Target, an Xcc1710-like domain-containing protein from Burkholderiales: MKLQPDFSPDTQMVSAYGPGYVEVNGVRHTSACVFAPQQAPKPWGAEHVGALLPAHIDALLLDPLPEVVLIGTGREQHLLPAALMRQLISRRIGWEVMDTAAACRTYNILAGEGRHVLAALMIE

Starting binder, a nanobody (VHH): EVQLVESGGGLVQPGGSLTLSCAASGFTVGSYYMAWYRQAPGKKRELVAGIVRNGFPMYMDSVKGRFTISRDNAKNSVYLQMNSLRAEDTAVYYCARHTVSRRRLKAVVISWGQGTLVTVSS

A model of the two together, with the target as the first chain:
């Protein structure tokens, strides 16, 4: 008897990651992207920490609003200016910054539990 | 008491196959992100494959297409089917249970098995 997965084929999950890419539902992405369990990956435009602008954070305020935002800063964890996070803080959206590999692992755990998590990944 | 017990390691020739098993006790494998890691001599322990609560698998690029992670909730076990083995797959393989730390909202390993050695050599 074949064990059947307990997930929808349309749920967006990280299927692989490595240097220079993240694969979501079997589709490889090599530029910064944003996705959530019910939102297919879209370009984010913030390709590295030095290019991050308030507009990139505004773009994370999807409808419906995420419960948690995970920001992947590439191969290494980088600090982000706290002022950029004001829109998330004011809306009481949870957020964390980590290297992109850690973000992929954390995203899959939260998404696999049915949480409303959003990933915003810089891919290096 | 939580335990993860790996088995199935051994010596195999290049191109061969092995199935690793991880028998869990003290918790339900289907309630957690379960994963296989490996550590080659002199290298950091690295993720190989993981399976989340809803059954979705994730693989490192180097093993994708050759390895398959699976879970049997009735036997409370996780498996790693390893095909087309290569010398670079030689390592101690560890079963791991993950959770998300509530303080940091970051995936952490909260249980490790003892490891099982896989040697790929002629």
């Amino acid at each position: 008897m074949k064990l059947q997965p307990d997930f929808s084929p349309d749920t967006q999950m990280v299927s692989a990651y490595g240097p220079g890419y993240v694969e979501v539902n079997g589709v490889r992405h090599t530029s910064a992207c944003v996705f959530a369990p019910q939102q297919a990956p879209k370009p984010w435009g913030a390709e590295h920490v030095g290019a991050l602008l308030p507009a990139h954070i505004d773009a994370l305020l999807l409808d419906p609003l995420p419960e948690v935002v995970l920001i992947g800063t590439g191969r290494e964890q980088h600090l982000l200016p706290a002022a950029l996070m004001r829109q998330l803080i004011s809306r009481r959206i949870g957020w964390e910054v980590m290297d992109t590999a850690a973000a992929c692992r954390t995203y899959n755990i939260l998404a696999g539990e049915g949480r409303h998590v959003l990933a915003a990944l810089m891919i290096e | 008491e939580v335990q993860l017990v790996e088995s199935g390691g051994g010596l195999v020739q290049p191109g061969g196959s092995l199935t690793l098993s991880c028998a869990a006790s003290g918790f339900t494998v289907g309630s957690y992100y379960m994963a296989w890691y490996r550590q080659a001599p002199g290298k950091k322990r690295e993720l190989v494959a993981g399976i989340v609560r809803n059954g979705f698998p994730m693989y490192m690029d180097s093993v994708k297409g050759r390895f398959t992670i699976s879970r049997d909730n009735a036997k409370n076990s996780v498996y790693l089917q390893m095909n087309s083995l290569r010398a670079e797959d030689t390592a101690v393989y560890y079963c791991a249970r993950h959770t998300v730390s509530r303080r940091r909202l970051k995936a952490v390993v909260i249980s490790w098995g003892q490891g099982t050695l896989v040697t790929v050599s002629s």

The binder's CDR2 lay against target D6, F7, M13 to S15 and Y17, and reached helical residues N108 and G112. CDR1 touched target I109, while CDR3 covered target R105, T106, I109 and L110 and strand residues V68, E96 and M98. Framework D61 and K64 formed salt bridges with target R28 and E23, respectively. Numbering is sequential along each chain. All structures and effects on binding were computed predictions rather than measurements.

## Variant 1

For F to N at position 56 with R to H at position 103, predicted binding weakened relative to the starting design, the first reference. Binder F56 had covered target F7, M13, V14 and S15, whereas N56 retained only M13. Position 103 stayed peripheral, making the lost ring the likelier cause.

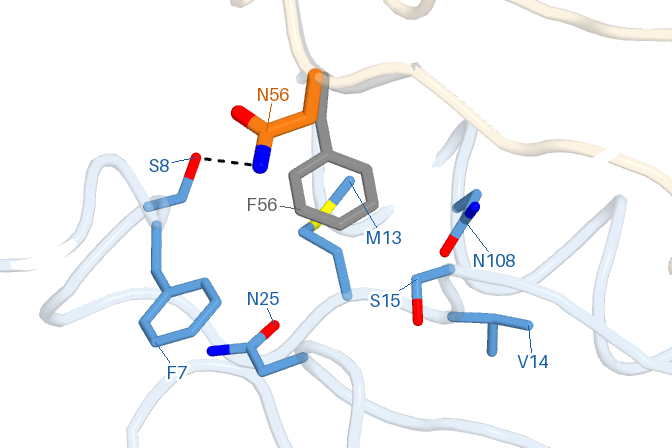
F to N at position 56, with the old side chain gray, the new one orange, and target residues including F7 and M13 blue. Dashes in these pictures mark polar contacts in a single prediction; the text follows the consensus of the predictions, so the two can differ.

## Variant 2

Introducing N to D at position 54 and Y to D at position 59 lowered predicted binding. The original residues had made backbone hydrogen bonds with target D6 and S15, respectively. The variant could not be placed reliably, leaving the cause unresolved.

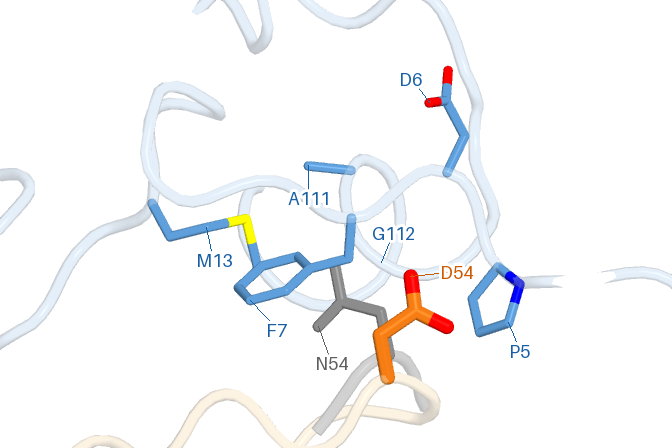
N to D at position 54, with target D6, F7 and G112.

## Variant 3

With Y to R at position 33 and F to L at position 56, the modelled complex was far less stable. Both substitutions removed aromatic rings, one from target I109 and one from the patch around target F7. No dependable binding geometry emerged to show which mattered more.

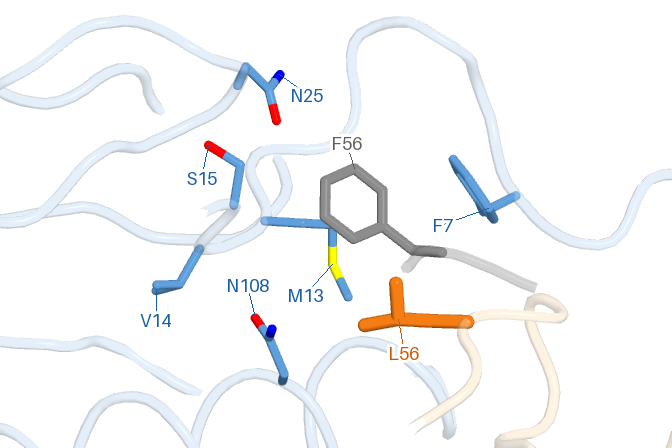
F to L at position 56, with target F7, M13, V14 and S15.

## Variant 4

For Y to F at position 33, predicted binding strength grew greatly, and this variant became the reference. Both rings rested on target I109, and binder V52 gained contact with target M13. Only a hydroxyl was removed, suggesting that a polar group was poorly accommodated beside the isoleucine.

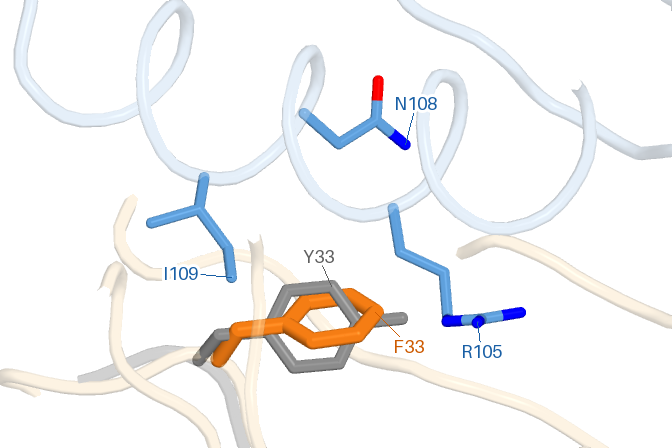
Y to F at position 33, with target R105, N108 and I109.

## Variant 5

Introducing V to I at position 52 and R to G at position 53 reduced computed binding. Binder I52 kept target N108 but lost M13, and G53 gave up glancing contacts with target G112 and E113. Binder N54 also left target D6, so added bulk or flexibility may have shifted the loop.

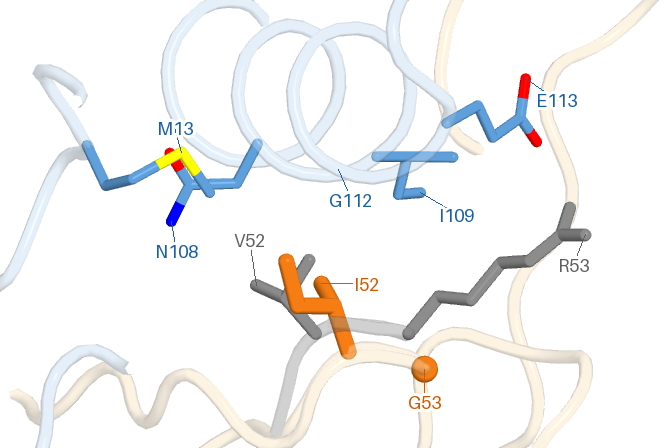
V to I at position 52 and R to G at position 53, with target M13, N108 and G112.

## Variant 6

With R to S at position 53 and F to L at position 56, the complex was predicted to be much less stable. Binder S53 hydrogen-bonded to the target G112 backbone, but L56 retained only target M13, and binder N54 lost target D6 and G112. The new bond apparently could not offset these losses.

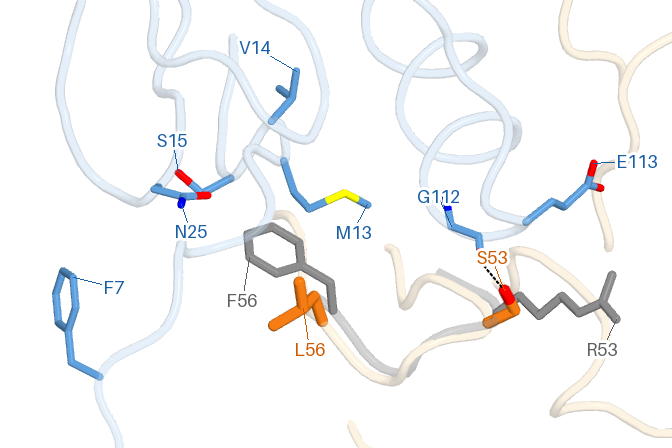
R to S at position 53 and F to L at position 56, with target F7, M13 and G112.

## Variant 7

For N to P at position 54, expected binding strength fell. Binder N54 had touched target D6, F7 and G112, while proline made no lasting contact. Its constrained backbone, which lacks an amide hydrogen, probably suited this loop poorly.

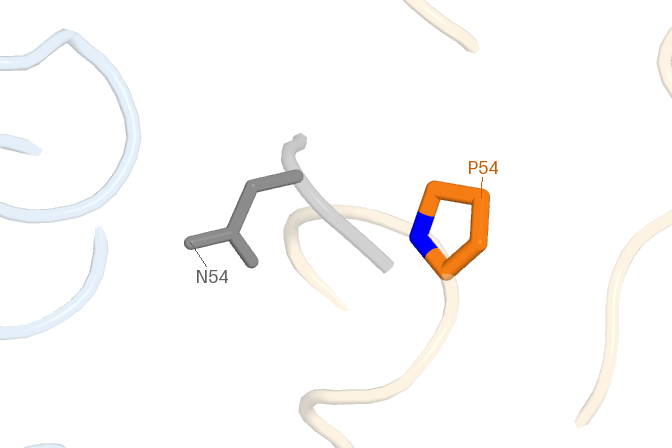
N to P at position 54, with the old binder superimposed on the new pose.

## Variant 8

Introducing N to M at position 54 sharply lowered predicted binding. Methionine lay against target F7 and M13, abandoning target G112 and the backbone bond to D6. The longer side chain may have displaced the loop.

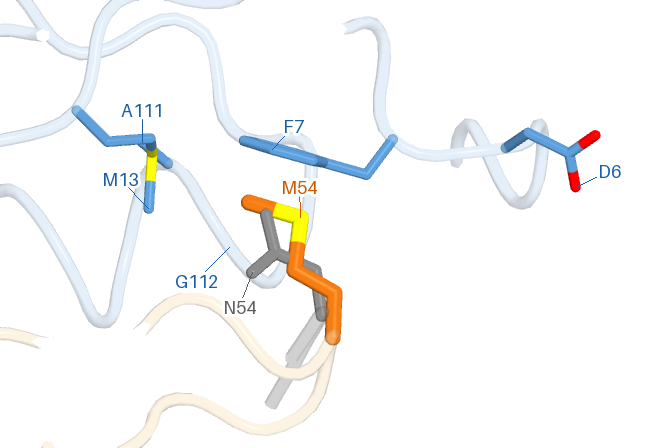
N to M at position 54, with target D6, F7 and M13.

## Variant 9

With F to Y at position 56 and V to L at position 100, the modelled complex was about as stable as before, and the reference stood. Binder Y56 kept target F7, M13 and S15, and L100 kept target I109 and L110. Preserving their aromatic and aliphatic character apparently sufficed.

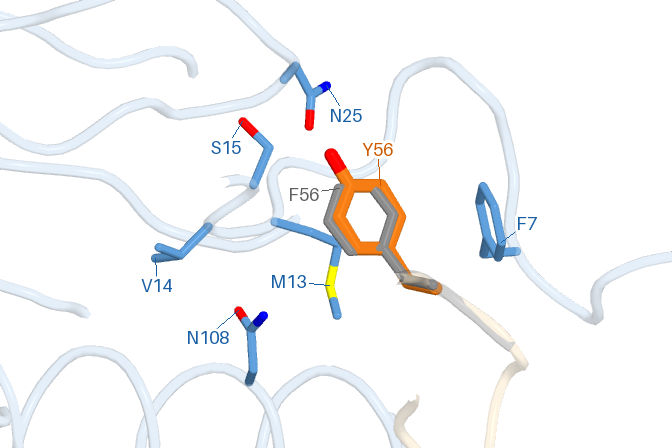
F to Y at position 56, with target F7, M13 and S15.

## Variant 10

For T to R at position 99 with L to Y at position 105, predicted binding strengthened, giving a new reference. Position 99 still only grazed target I109. Binder Y105 kept target E96, adding a backbone hydrogen bond to it and contact with target V68. Tyrosine was the likelier contributor, although it was not tested alone. Elsewhere, binder Y59 gained a backbone bond to target Y17, while N54 lost its bond to target D6.

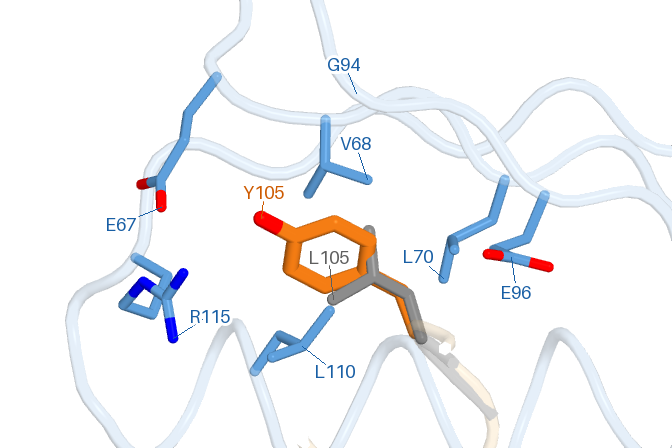
L to Y at position 105, with target V68, G94 and E96.

## Variant 11

Introducing R to Y at position 53 greatly reduced computed binding. Tyrosine preserved arginine's contacts with target G112 and E113 and added hydrogen bonds to their backbones, so local contacts did not explain the result. Binder Y59 and D61 lost backbone bonds to target Y17, suggesting a cost farther along the interface.

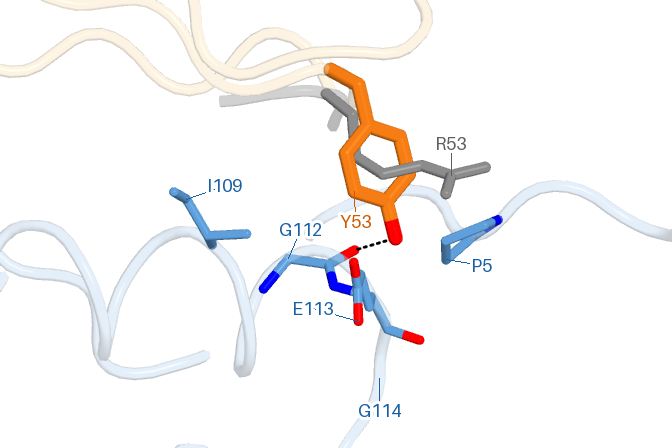
R to Y at position 53, with target G112 and E113.

## Variant 12

With G to Y at position 55 and R to H at position 104, the predicted complex was less stable. Glycine had only brushed target F7, whereas tyrosine reached target S8, T11 and M13. Binder V52 and F56 both lost target M13, suggesting that the new ring crowded them out. Position 104 remained marginal.

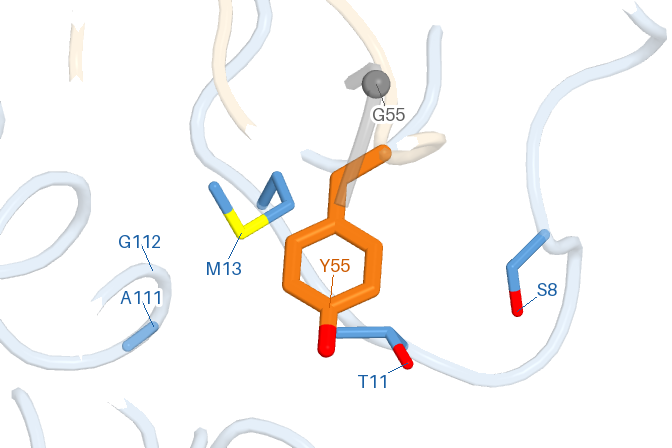
G to Y at position 55 near target S8, T11 and M13, with the old binder superimposed on the new pose.

## Variant 13

For F to E at position 56, modelled binding strength shrank. Glutamate kept target M13 but lost F7, V14 and S15. This single substitution supported the inference that the largely nonpolar patch favored an aromatic ring.

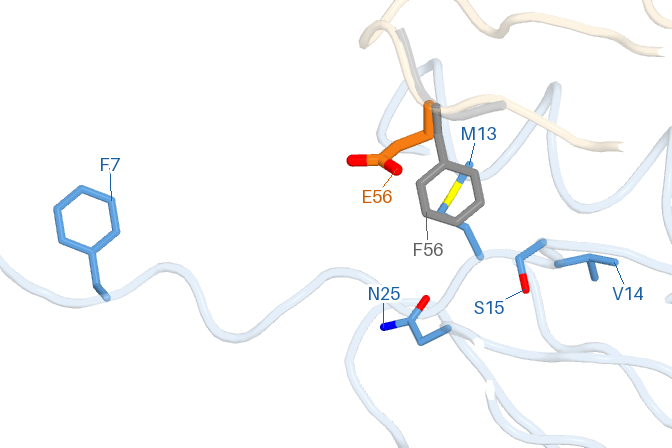
F to E at position 56, with target F7, M13, V14 and S15.

## Variant 14

Introducing G to L at position 30 and R to Y at position 104 lowered expected binding. Position 30, previously out of contact, just reached target L3, and position 104 still grazed target E96. Binder Y59 lost its backbone bond to target Y17, but the contacts implicated neither substitution clearly.

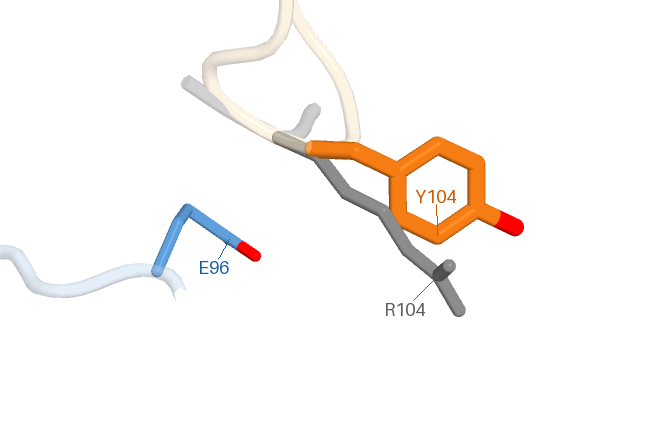
R to Y at position 104, with target E96.

## Variant 15

With N to T at position 54 and R to K at position 104, predicted stability was essentially unchanged, and neither substitution was kept. Binder T54 retained target F7 and added G112, while K104 stayed at the edge of target E96. Both preserved the original chemistry, small and polar or positively charged.

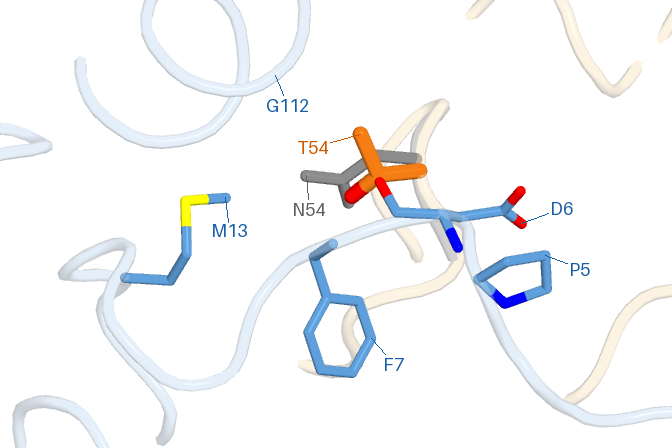
N to T at position 54, with target D6, F7 and G112.

## Variant 16

For V to A at position 52 with H to L at position 98, computed binding strength grew, and both were carried forward. Binder A52 only skimmed target M13 and N108, where valine had packed, and binder F33 gained target N108. Binder L98 settled against target I109, which histidine had scarcely reached. Relieved crowding, added nonpolar packing or both could have contributed.

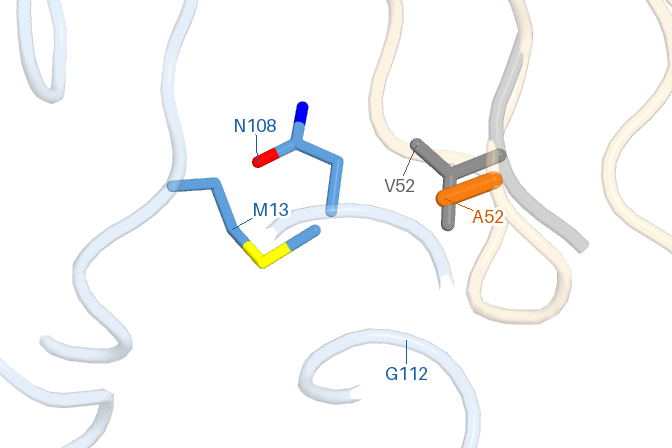
V to A at position 52, with target M13, N108 and G112.

## Final design and target preferences

Variant 16 was the best overall and was predicted to bind far better than the start. It carried F33, A52, L98, R99 and Y105.

Final sequence: EVQLVESGGGLVQPGGSLTLSCAASGFTVGSYFMAWYRQAPGKKRELVAGIARNGFPMYMDSVKGRFTISRDNAKNSVYLQMNSLRAEDTAVYYCARLRVSRRRYKAVVISWGQGTLVTVSS

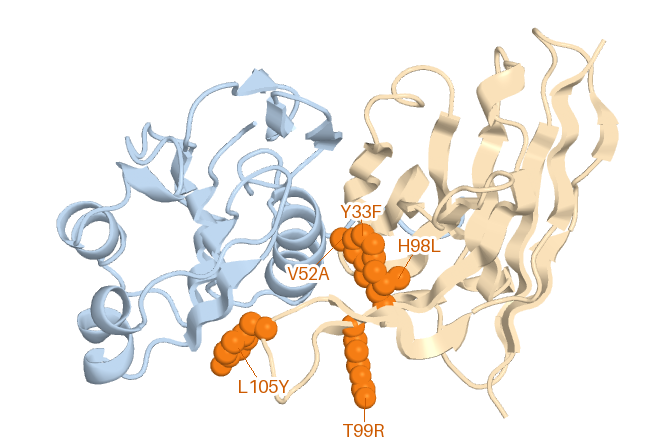
The final complex, with the target pale blue, the binder pale orange, and side chains differing from the start as orange spheres.

The predictions favored a nonpolar surface against target I109, supplied by binder F33, L98 and V100, with the clearest evidence for F33. The patch around target F7 and M13 favored an aromatic residue, F or Y, at binder position 56. Elsewhere in the binder, the better designs had arginine at 53, a small polar residue at 54 and glycine at 55. Binder A52, L98, R99 and Y105, the last lying against target V68 and G94, were supported only by paired substitutions. Backbone bonds from binder Y59 and D61 to target Y17, and a salt bridge from K64 to target E23, also held the modelled interface.

The predictions disfavored N, L or E at binder position 56, proline or methionine at 54, and tyrosine at 53 or, less certainly, 55. Extra local contacts in CDR2 brought no predicted benefit when they came at the expense of packing by F56 or backbone pairing with target Y17.